The target is a CutA1 divalent ion tolerance family protein from Pseudomonadota.

Target sequence: MIGDLPGDGSDIRLVYCPFADEEEARTIARTVVREQLAACANIMAPALAICHWQGELTETAEVPVLFKTALPQSKALVARIVHLHSYDEPAVLVLPVDYCPPSFRAWVMGQTLAID

Starting minibinder sequence: GFEAFIADAIRRAEGHGEVLRVLRRMREIYSNIEADARAASPSPEAADADLQVIRESWREQIDELLRALQ

Here is the predicted structure of the unmutated complex.
């Protein structure tokens, strides 16, 4: 049964990060995919972030991106995103993957310099 | 430094085509990342601090690749 045990997906990671606007999102996504730190990036529709910031309840439009990468590259990808990001402390999150089809896993590994 | 580490890894991977290809690509990518970090940072020390996480991660990965050659 799919998902009964940790499997091929356990060495894949998703990285979630919102960006200030679409231009930044596209520039950074292109950079990290070209650098093979991520296999691909899904640039999503704008989202409204509602947060307390410096004592105020704020509402900010942001562009979320979901990066797909191999586990060995995940820390390097995060570091690169943080460095390139316009925010001083961007919200970059690494998410585990329980399972993905073996062919997709193999593709991610090949795109991110991971040897199986 | 890290450049010397990669150069040594490449020498140790001689004869292992797939690993050698990956290591050479990592060296090229790292050189580009380092150049970008130094251009964007206010000092060499700040640029180096930004690169530290990448270096630590890749040292671990490269060590695993080399260990697999034995």
């Amino acid at each position: 049964m799919i998902g009964d045990l940790p499997g091929d997906g356990s060495d894949i990671r998703l990285v979630y990060c919102p960006f200030a606007d679409e231009e930044e999102a596209r520039t950074i996504a292109r950079t990290v995919v070209r650098e093979q730190l991520a296999a691909c990036a899904n640039i999503m529709a704008p989202a409204l972030a509602i947060c307390h910031w410096q004592g105020e309840l704020t509402e900010t439009a942001e562009v979320p991106v979901l990066f797909k990468t191999a586990l060995p590259q995940s820390k390097a990808l995060v570091a690169r995103i943080v460095h390139l990001h316009s925010y001083d402390e961007p919200a970059v999150l690494v998410l585990p993957v329980d399972y993905c089809p073996p062919s997709f896993r193999a593709w991610v590994m090949g795109q991110t310099l991971a040897i199986d | 430094g890290f450049e010397a580490f990669i150069a040594d890894a490449i020498r140790r991977a001689e004869g292992h085509g797939e690993v050698l290809r990956v290591l050479r690509r990592m060296r090229e990518i790292y050189s580009n990342i380092e150049a970008d970090a130094r251009a964007a940072s206010p000092s060499p020390e700040a640029a180096d601090a930004d690169l530290q996480v990448i270096r630590e991660s890749w040292r671990e990965q490269i060590d695993e690749l080399l260990r697999a050659l034995q």

However plausible they look, the structures and binding effects described here are computed, not measured.

Does predicted binding rise after the swaps Glu18→Gln + Ile29→Lys + Ser57→Gln in the starting binder?

Result: No, it falls sharply. In the starting binder, Glu18 rests against the target's Ile115, Ile29 lies against its Glu35, and Ser57 hydrogen-bonds to its Pro72 backbone. The new design has no reliable modelled placement, even though a lysine might seem a good partner for Glu35. No single swap can be blamed, and the starting binder remains the baseline.

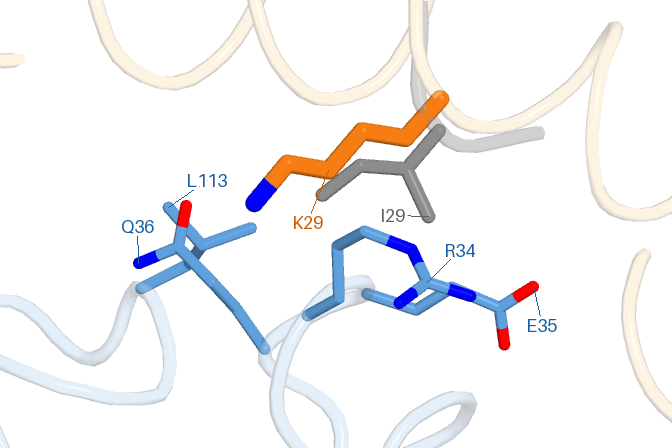
Ile29→Lys is overlaid on the baseline pose, with the old side chain gray, the new one orange, and target Arg34, Glu35, Gln36 and Leu113 blue. Each close-up shows one of several predicted models, with close polar atoms joined by dashes; a bond that most other predictions lack is treated as absent in the text.

Would you expect Ile29→Val + Trp58→Phe to hold the target more firmly than the baseline does?

Result: Yes, the predicted hold is firmer. On binder helix 2, the smaller Val29 still meets target Glu35. On helix 3, Phe58 keeps the tryptophan's contacts with target Leu37 and Ala76 but cannot make its hydrogen bond to Gln73. Binder Ser57 gains contact with Ala76, including a hydrogen bond to its backbone, while binder Ala37 and Ile54 ease away from target His83 and Ala76, respectively. The helices may settle a little differently, but neither swap can take the credit alone. Both enter the baseline.

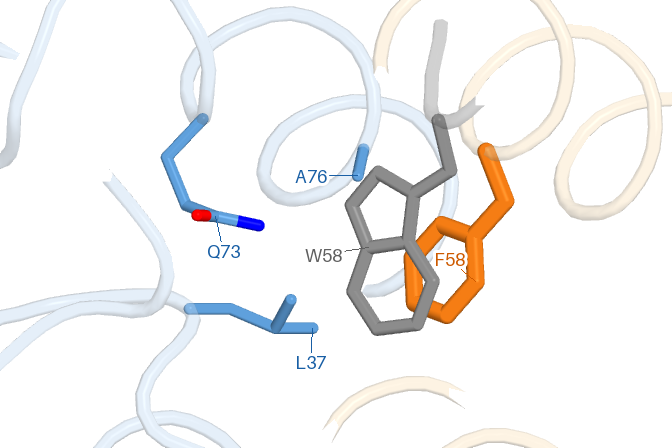
Trp58→Phe is shown with target Leu37, Gln73 and Ala76.

Is Phe58→Asp + Leu65→Val predicted to be affinity-enhancing, affinity-reducing or neutral?

Result: Strongly affinity-reducing, by prediction. Binder Phe58 covers target Leu37 and Ala76, and Leu65, farther along helix 3, meets target Ile115. After the swaps, no convincing complex emerges. Placing a carboxylate against nonpolar side chains is probably costly, and the shorter valine may add to the loss. Neither swap is kept.

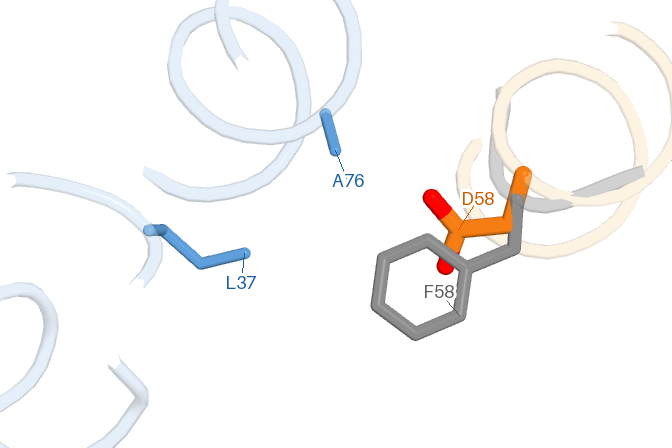
Phe58→Asp is overlaid on the baseline pose beside target Leu37 and Ala76.

Does computed binding rise after Asp50→Phe?

Result: Yes, it rises greatly. In the baseline, Asp50 on binder helix 3 touches only His83 of the target. Phe50 keeps that contact and extends across target Ala79 and Arg80. A broad, uncharged ring plausibly suits a surface formed by an alanine methyl group, an arginine's hydrocarbon stem and a histidine ring. Binder Ser41 also gains a hydrogen bond to His83, and binder Ile54 returns to target Ala76. Phe50 joins the baseline.

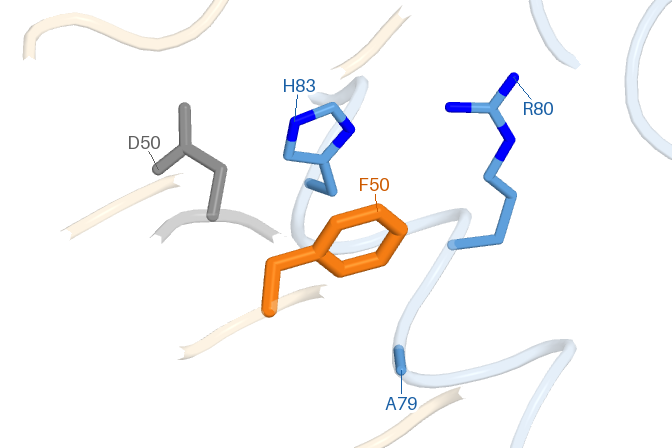
Asp50→Phe is shown with target Ala79, Arg80 and His83.

Do you think Glu18→Lys + Arg25→Glu + Ile54→Leu gives a firmer predicted hold than the baseline?

Result: No, a much weaker one. Arg25 on binder helix 2 hydrogen-bonds to the target's Gln36 and Arg34 backbone. Glu25 loses both bonds and keeps only the contact with target Leu113, consistent with a carboxylate being unable to replace a hydrogen-bond donor. Binder Leu54 only grazes target Ala76, where isoleucine fits closely, while Lys18 still reaches target Ile115. The losses cannot be divided among the swaps, and the baseline stands.

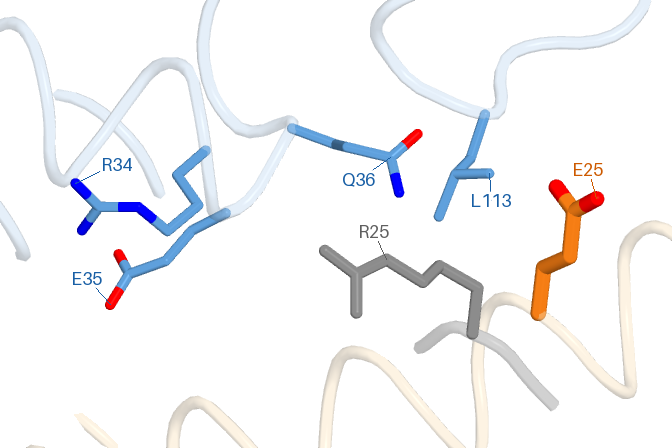
Arg25→Glu is shown with target Arg34, Glu35, Gln36 and Leu113.

How would you classify the expected effect of Met26→Leu on affinity: enhancing, reducing or neutral?

Result: Reducing, in the prediction. Both side chains reach from binder helix 2 to target Leu113. With leucine, however, binder Phe58 loses its own contact with Leu113, and target Lys75 loses a contact with binder Ser57 and a salt bridge to binder Glu60. Flexible, unbranched methionine may let the surrounding residues seat better. Met26 stays.

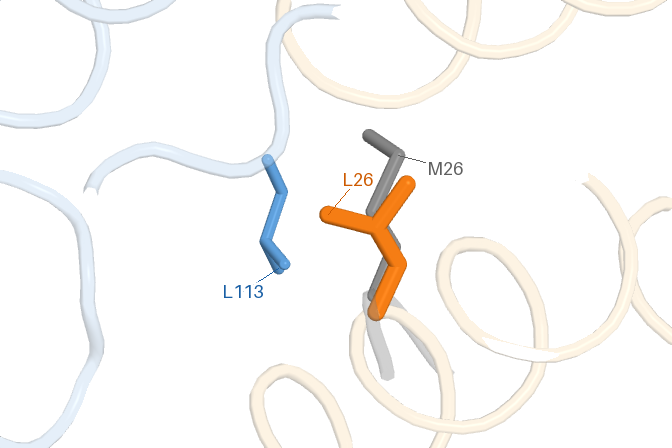
Met26→Leu is shown with target Leu113.

Is binding predicted to rise after Arg25→Ser + Ile33→Lys + Gln61→Val?

Result: No, it drops steeply. The design cannot be placed on the target with any certainty, so only the old contacts offer clues. Serine is probably too short for the hydrogen bonds of binder Arg25. Lysine brings a positive charge to where Ile33 lies against target Glu35 and the positive Arg80. Valine's side chain cannot reproduce the bonds from Gln61 to the target's Gln73 and Leu113 backbone. Any of these could matter, and the baseline is unchanged.

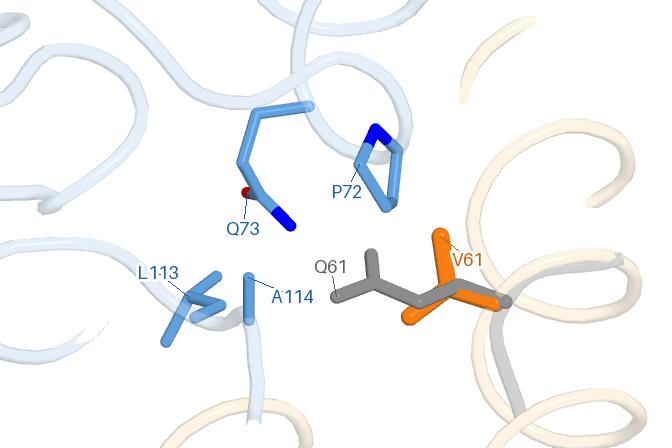
Gln61→Val is overlaid on the baseline pose near target Pro72, Gln73, Leu113 and Ala114.

Does Val22→Trp + Ile33→His leave the target more firmly bound in the modelled complex?

Result: No, far less firmly by prediction. On binder helix 2, Val22 nestles against target Leu113 and Ile115, and Ile33 against target Glu35 and Arg80. Tryptophan may be too bulky for the first site and histidine too polar for the second, but there is no dependable bound structure to check either idea against. Both swaps are dropped.

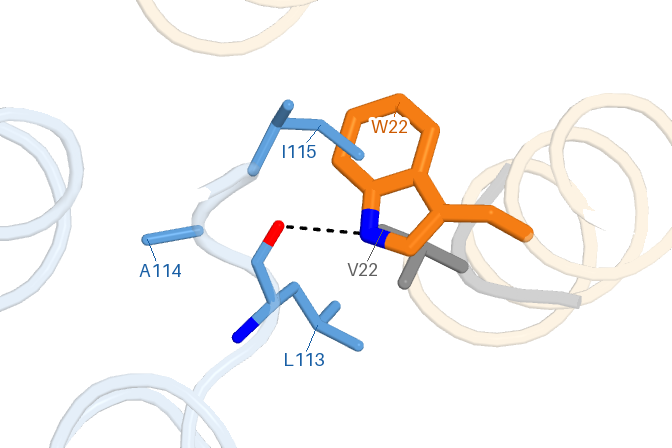
Val22→Trp is shown with target Leu113, Ala114 and Ile115.

Does Ile54→Glu count as enhancing, reducing or neutral for computed affinity?

Result: Reducing, by a wide margin. Ile54 on binder helix 3 sits against target Ala76, and this swap alone leaves the binder without a well-defined position on the target. An alanine methyl group offers a carboxylate nothing in return for the water it must shed, which likely explains the loss. The baseline keeps Ile54.

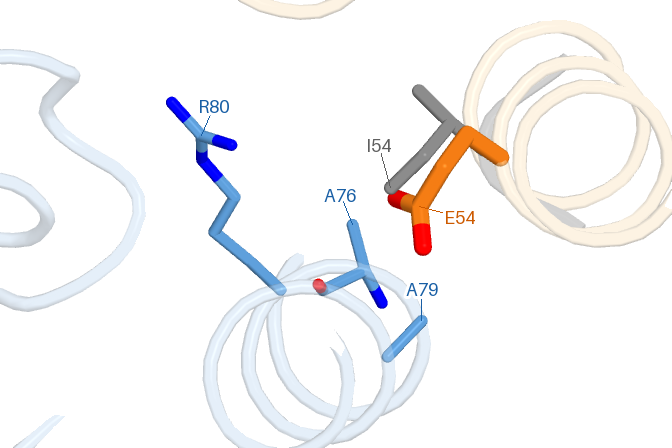
Ile54→Glu is overlaid on the baseline pose beside target Ala76, Ala79 and Arg80.

Does modelled binding rise after Ala40→Thr + Phe58→Trp + Gln61→Thr?

Result: Yes, it rises. Like phenylalanine, binder Trp58 covers target Ala76 and Leu113. It gives up target Leu37 but lies against Gln73 and hydrogen-bonds to it, as its ring NH allows. Binder Thr61 trades the glutamine's bonds to Gln73 and Leu113 for one to the target's Pro72 backbone, while Thr40, at the end of helix 2, only brushes target His83. Elsewhere, binder Val29 gains contact with Leu113, and binder Glu56 and Glu60 lose salt bridges to target Lys75.

Exchanging the two rings at position 58 has now accompanied a gain in each direction, always alongside other swaps, so neither ring is shown to be superior. All three swaps enter the baseline.

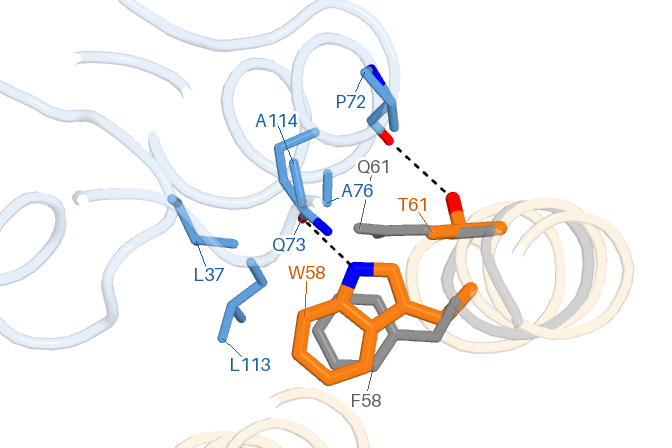
Phe58→Trp + Gln61→Thr is shown with target Leu37, Pro72, Gln73, Ala76 and Leu113.

Would you expect a firmer hold on the target from Ala37→Gln + Val53→Ile + Ile54→Thr?

Result: No, the predicted hold is much looser. Binder Gln37 reaches target His83 more fully than alanine does, and Ile53 keeps the valine's contact with target Ala79. Thr54, however, only skims target Ala76 and Ala79. Binder Phe50 also parts from target Arg80, and Thr61 loses its hydrogen bond. The smaller, more polar residue at 54 is a reasonable suspect, though it is not tested alone here. The baseline holds.

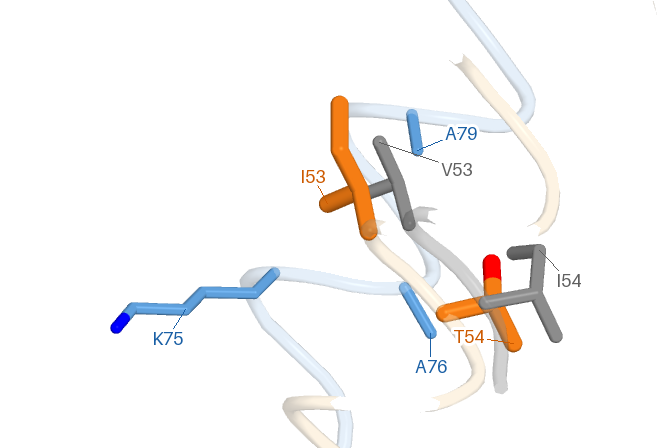
Val53→Ile + Ile54→Thr is shown with target Lys75, Ala76 and Ala79.

Which prediction fits Arg25→Ile + Phe50→Glu + Trp58→Tyr: affinity-enhancing, affinity-reducing or neutral?

Result: Heavily affinity-reducing, as computed. No trustworthy binding arrangement is found. The swaps remove the donor that bonds to target Arg34 and Gln36, put a charge in place of the ring covering target Ala79, Arg80 and His83, and reshape the aromatic group beside target Gln73. Their separate costs are unknown, and none is carried forward.

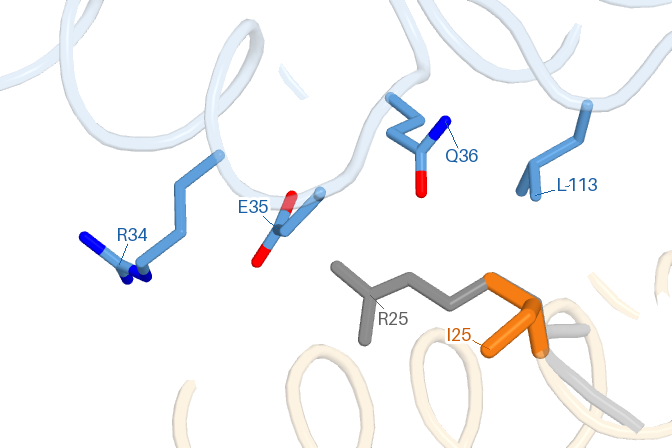
Arg25→Ile is overlaid on the baseline pose near target Arg34, Glu35, Gln36 and Leu113.

Does predicted binding go up after Arg25→Ala + Ala37→Tyr?

Result: No, it goes far down. Binder Ala25 makes none of the arginine's hydrogen bonds and scarcely reaches target Gln36 and Leu113. Tyr37 spreads over target Arg80 and His83, where alanine makes little contact, but binder Phe50 loses Arg80 and Ala79. The tyrosine may compete with Phe50 for the same surface, so either swap could contribute. The baseline stays as it is.

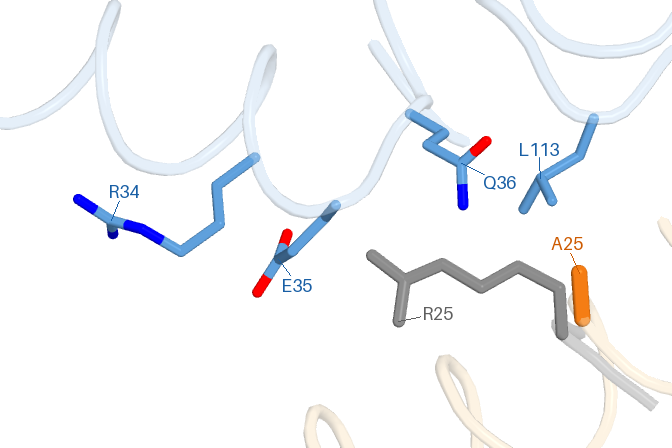
Arg25→Ala is shown with target Arg34, Glu35, Gln36 and Leu113.

Is the target expected to be bound more firmly with Thr61→Leu?

Result: No, about as firmly in the prediction. Binder Thr61 hydrogen-bonds to the backbone of target Pro72, whereas Leu61 leans against that proline. The nonpolar contact may make up for the lost bond, or the bond may contribute little. With no clear gain, Thr61 remains.

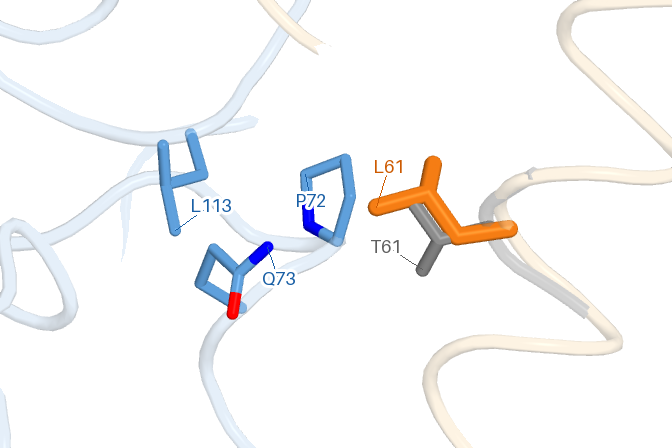
Thr61→Leu is shown with target Pro72, Gln73 and Leu113.

Is Glu18→Arg + Val19→Ile enhancing, reducing or neutral for modelled affinity?

Result: Reducing. Glu18 and Val19, early in binder helix 2, both touch target Ile115. Ile19 preserves its contact, but Arg18 makes only glancing contact with target Ile115 and Asp116, forming no salt bridge despite the aspartate's opposite charge. Looser coverage of Ile115 may be responsible, although the two swaps are not separated. Neither is retained.

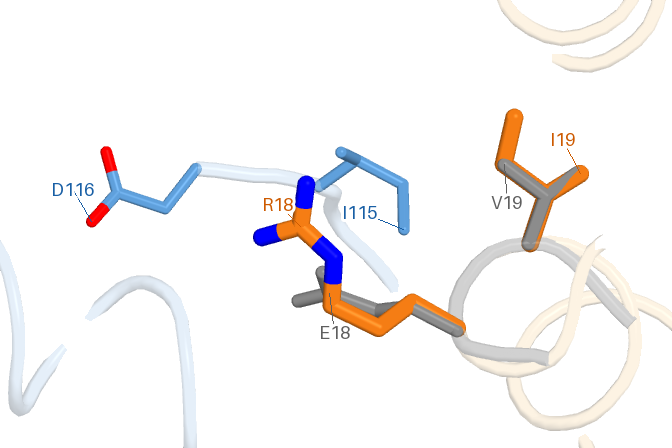
Glu18→Arg + Val19→Ile is shown with target Ile115 and Asp116.

Does computed binding increase after Phe50→Gly?

Result: No, it decreases greatly. The ring spanning target Ala79, Arg80 and His83 is gone, leaving only a faint contact with Ala79. A new hydrogen bond from binder Thr40 to His83 does not compensate. Glycine may also loosen helix 3, but the earlier comparison with aspartate suggests that the ring itself matters. Phe50 stays.

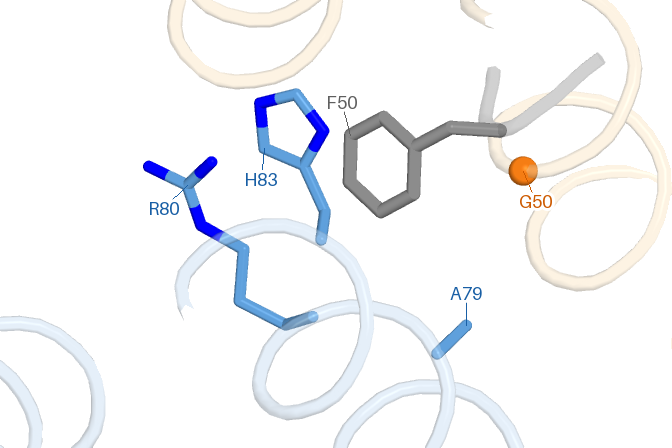
Phe50→Gly is shown with target Ala79, Arg80 and His83.

Do you think Met26→Gln + Ile33→Gln + Val53→Thr tightens the predicted hold on the target?

Result: No, it loosens it severely. Binder Gln26 hardly reaches target Leu113, which methionine covers. Gln33 gains a hydrogen bond to target Glu35 but loses the isoleucine's contact with Arg80, while Thr53 stays against target Ala79. Binder Val29 also leaves Leu113, and Trp58 loses target Ala76 and its bond to Gln73. Together, these polar replacements seem to unsettle the nonpolar face, and the baseline is kept.

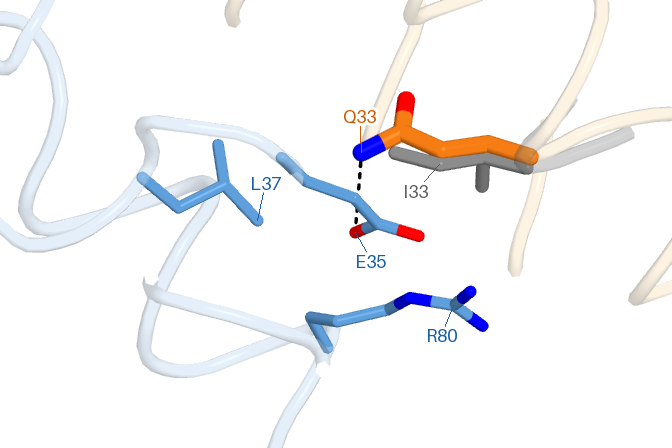
Ile33→Gln is shown with target Glu35, Leu37 and Arg80.

How would you classify Ile54→Ser for predicted affinity: enhancing, reducing or neutral?

Result: Strongly reducing. Binder Ser54 loses the isoleucine's contact with target Ala76 and finds no lasting replacement. Binder Val53 slips off target Ala79, and Trp58 loses its bond to target Gln73. New contacts from binder Ser57 to Ala76 and from Glu60 to target Lys75 do not rescue the design. Serine is probably too small and polar for this site, and Ile54 stays.

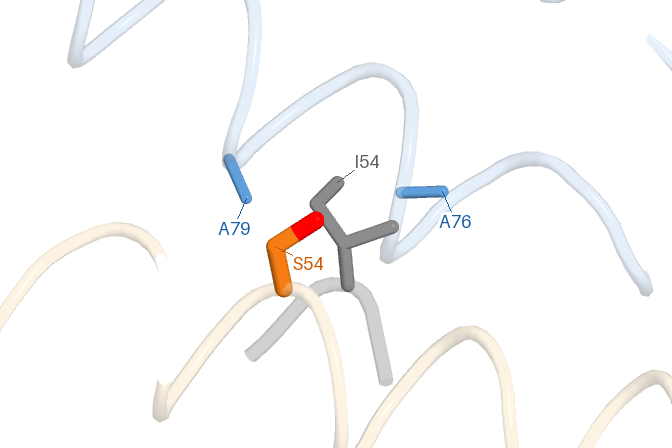
Ile54→Ser is shown with target Ala76 and Ala79.

The best design overall is the baseline set by Ala40→Thr + Phe58→Trp + Gln61→Thr. It differs from the starting binder by Ile29→Val + Ala40→Thr + Asp50→Phe + Gln61→Thr, with position 58 back at tryptophan. It is predicted to bind far better than the start, through a confidently modelled interface.

Final sequence: GFEAFIADAIRRAEGHGEVLRVLRRMREVYSNIEADARATSPSPEAADAFLQVIRESWRETIDELLRALQ

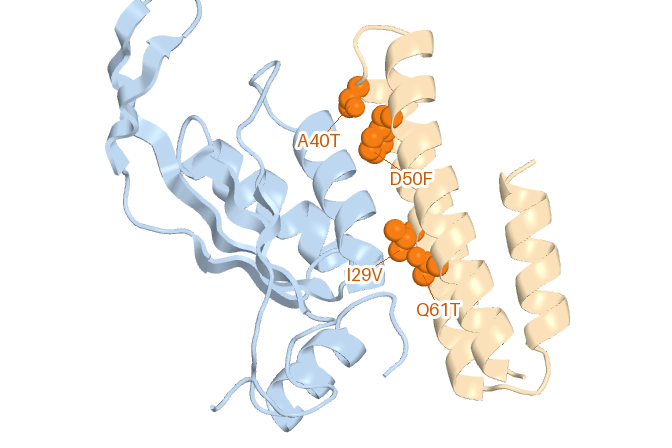
The whole final complex is shown with the target pale blue, the binder pale orange, and side chains that differ from the start as orange spheres.

Against this target, the predictions favor two helices presenting a largely nonpolar face with a few well-placed hydrogen bonds. The clearest evidence comes from single swaps. Binder position 50 does best with a phenylalanine across target Ala79, Arg80 and His83, position 54 with isoleucine against target Ala76, and position 26 with flexible methionine rather than leucine against target Leu113. Position 61 is more forgiving, accepting threonine or leucine beside target Pro72.

Combined swaps give less direct support to arginine at binder position 25, bonding to the target's Gln36 and Arg34 backbone, and to tryptophan or phenylalanine at 58, over target Ala76. They also favor keeping aliphatic side chains at 22 and 65 around target Ile115, and at 29 and 33 along target Glu35.

The predictions argue against charged or small polar residues at these nonpolar sites, against removing the ring at 50 and, less directly, against replacing Arg25 or adding bulk at 22 or 37. A new hydrogen bond or a nearby opposite charge is a poor reason to give up a close nonpolar fit.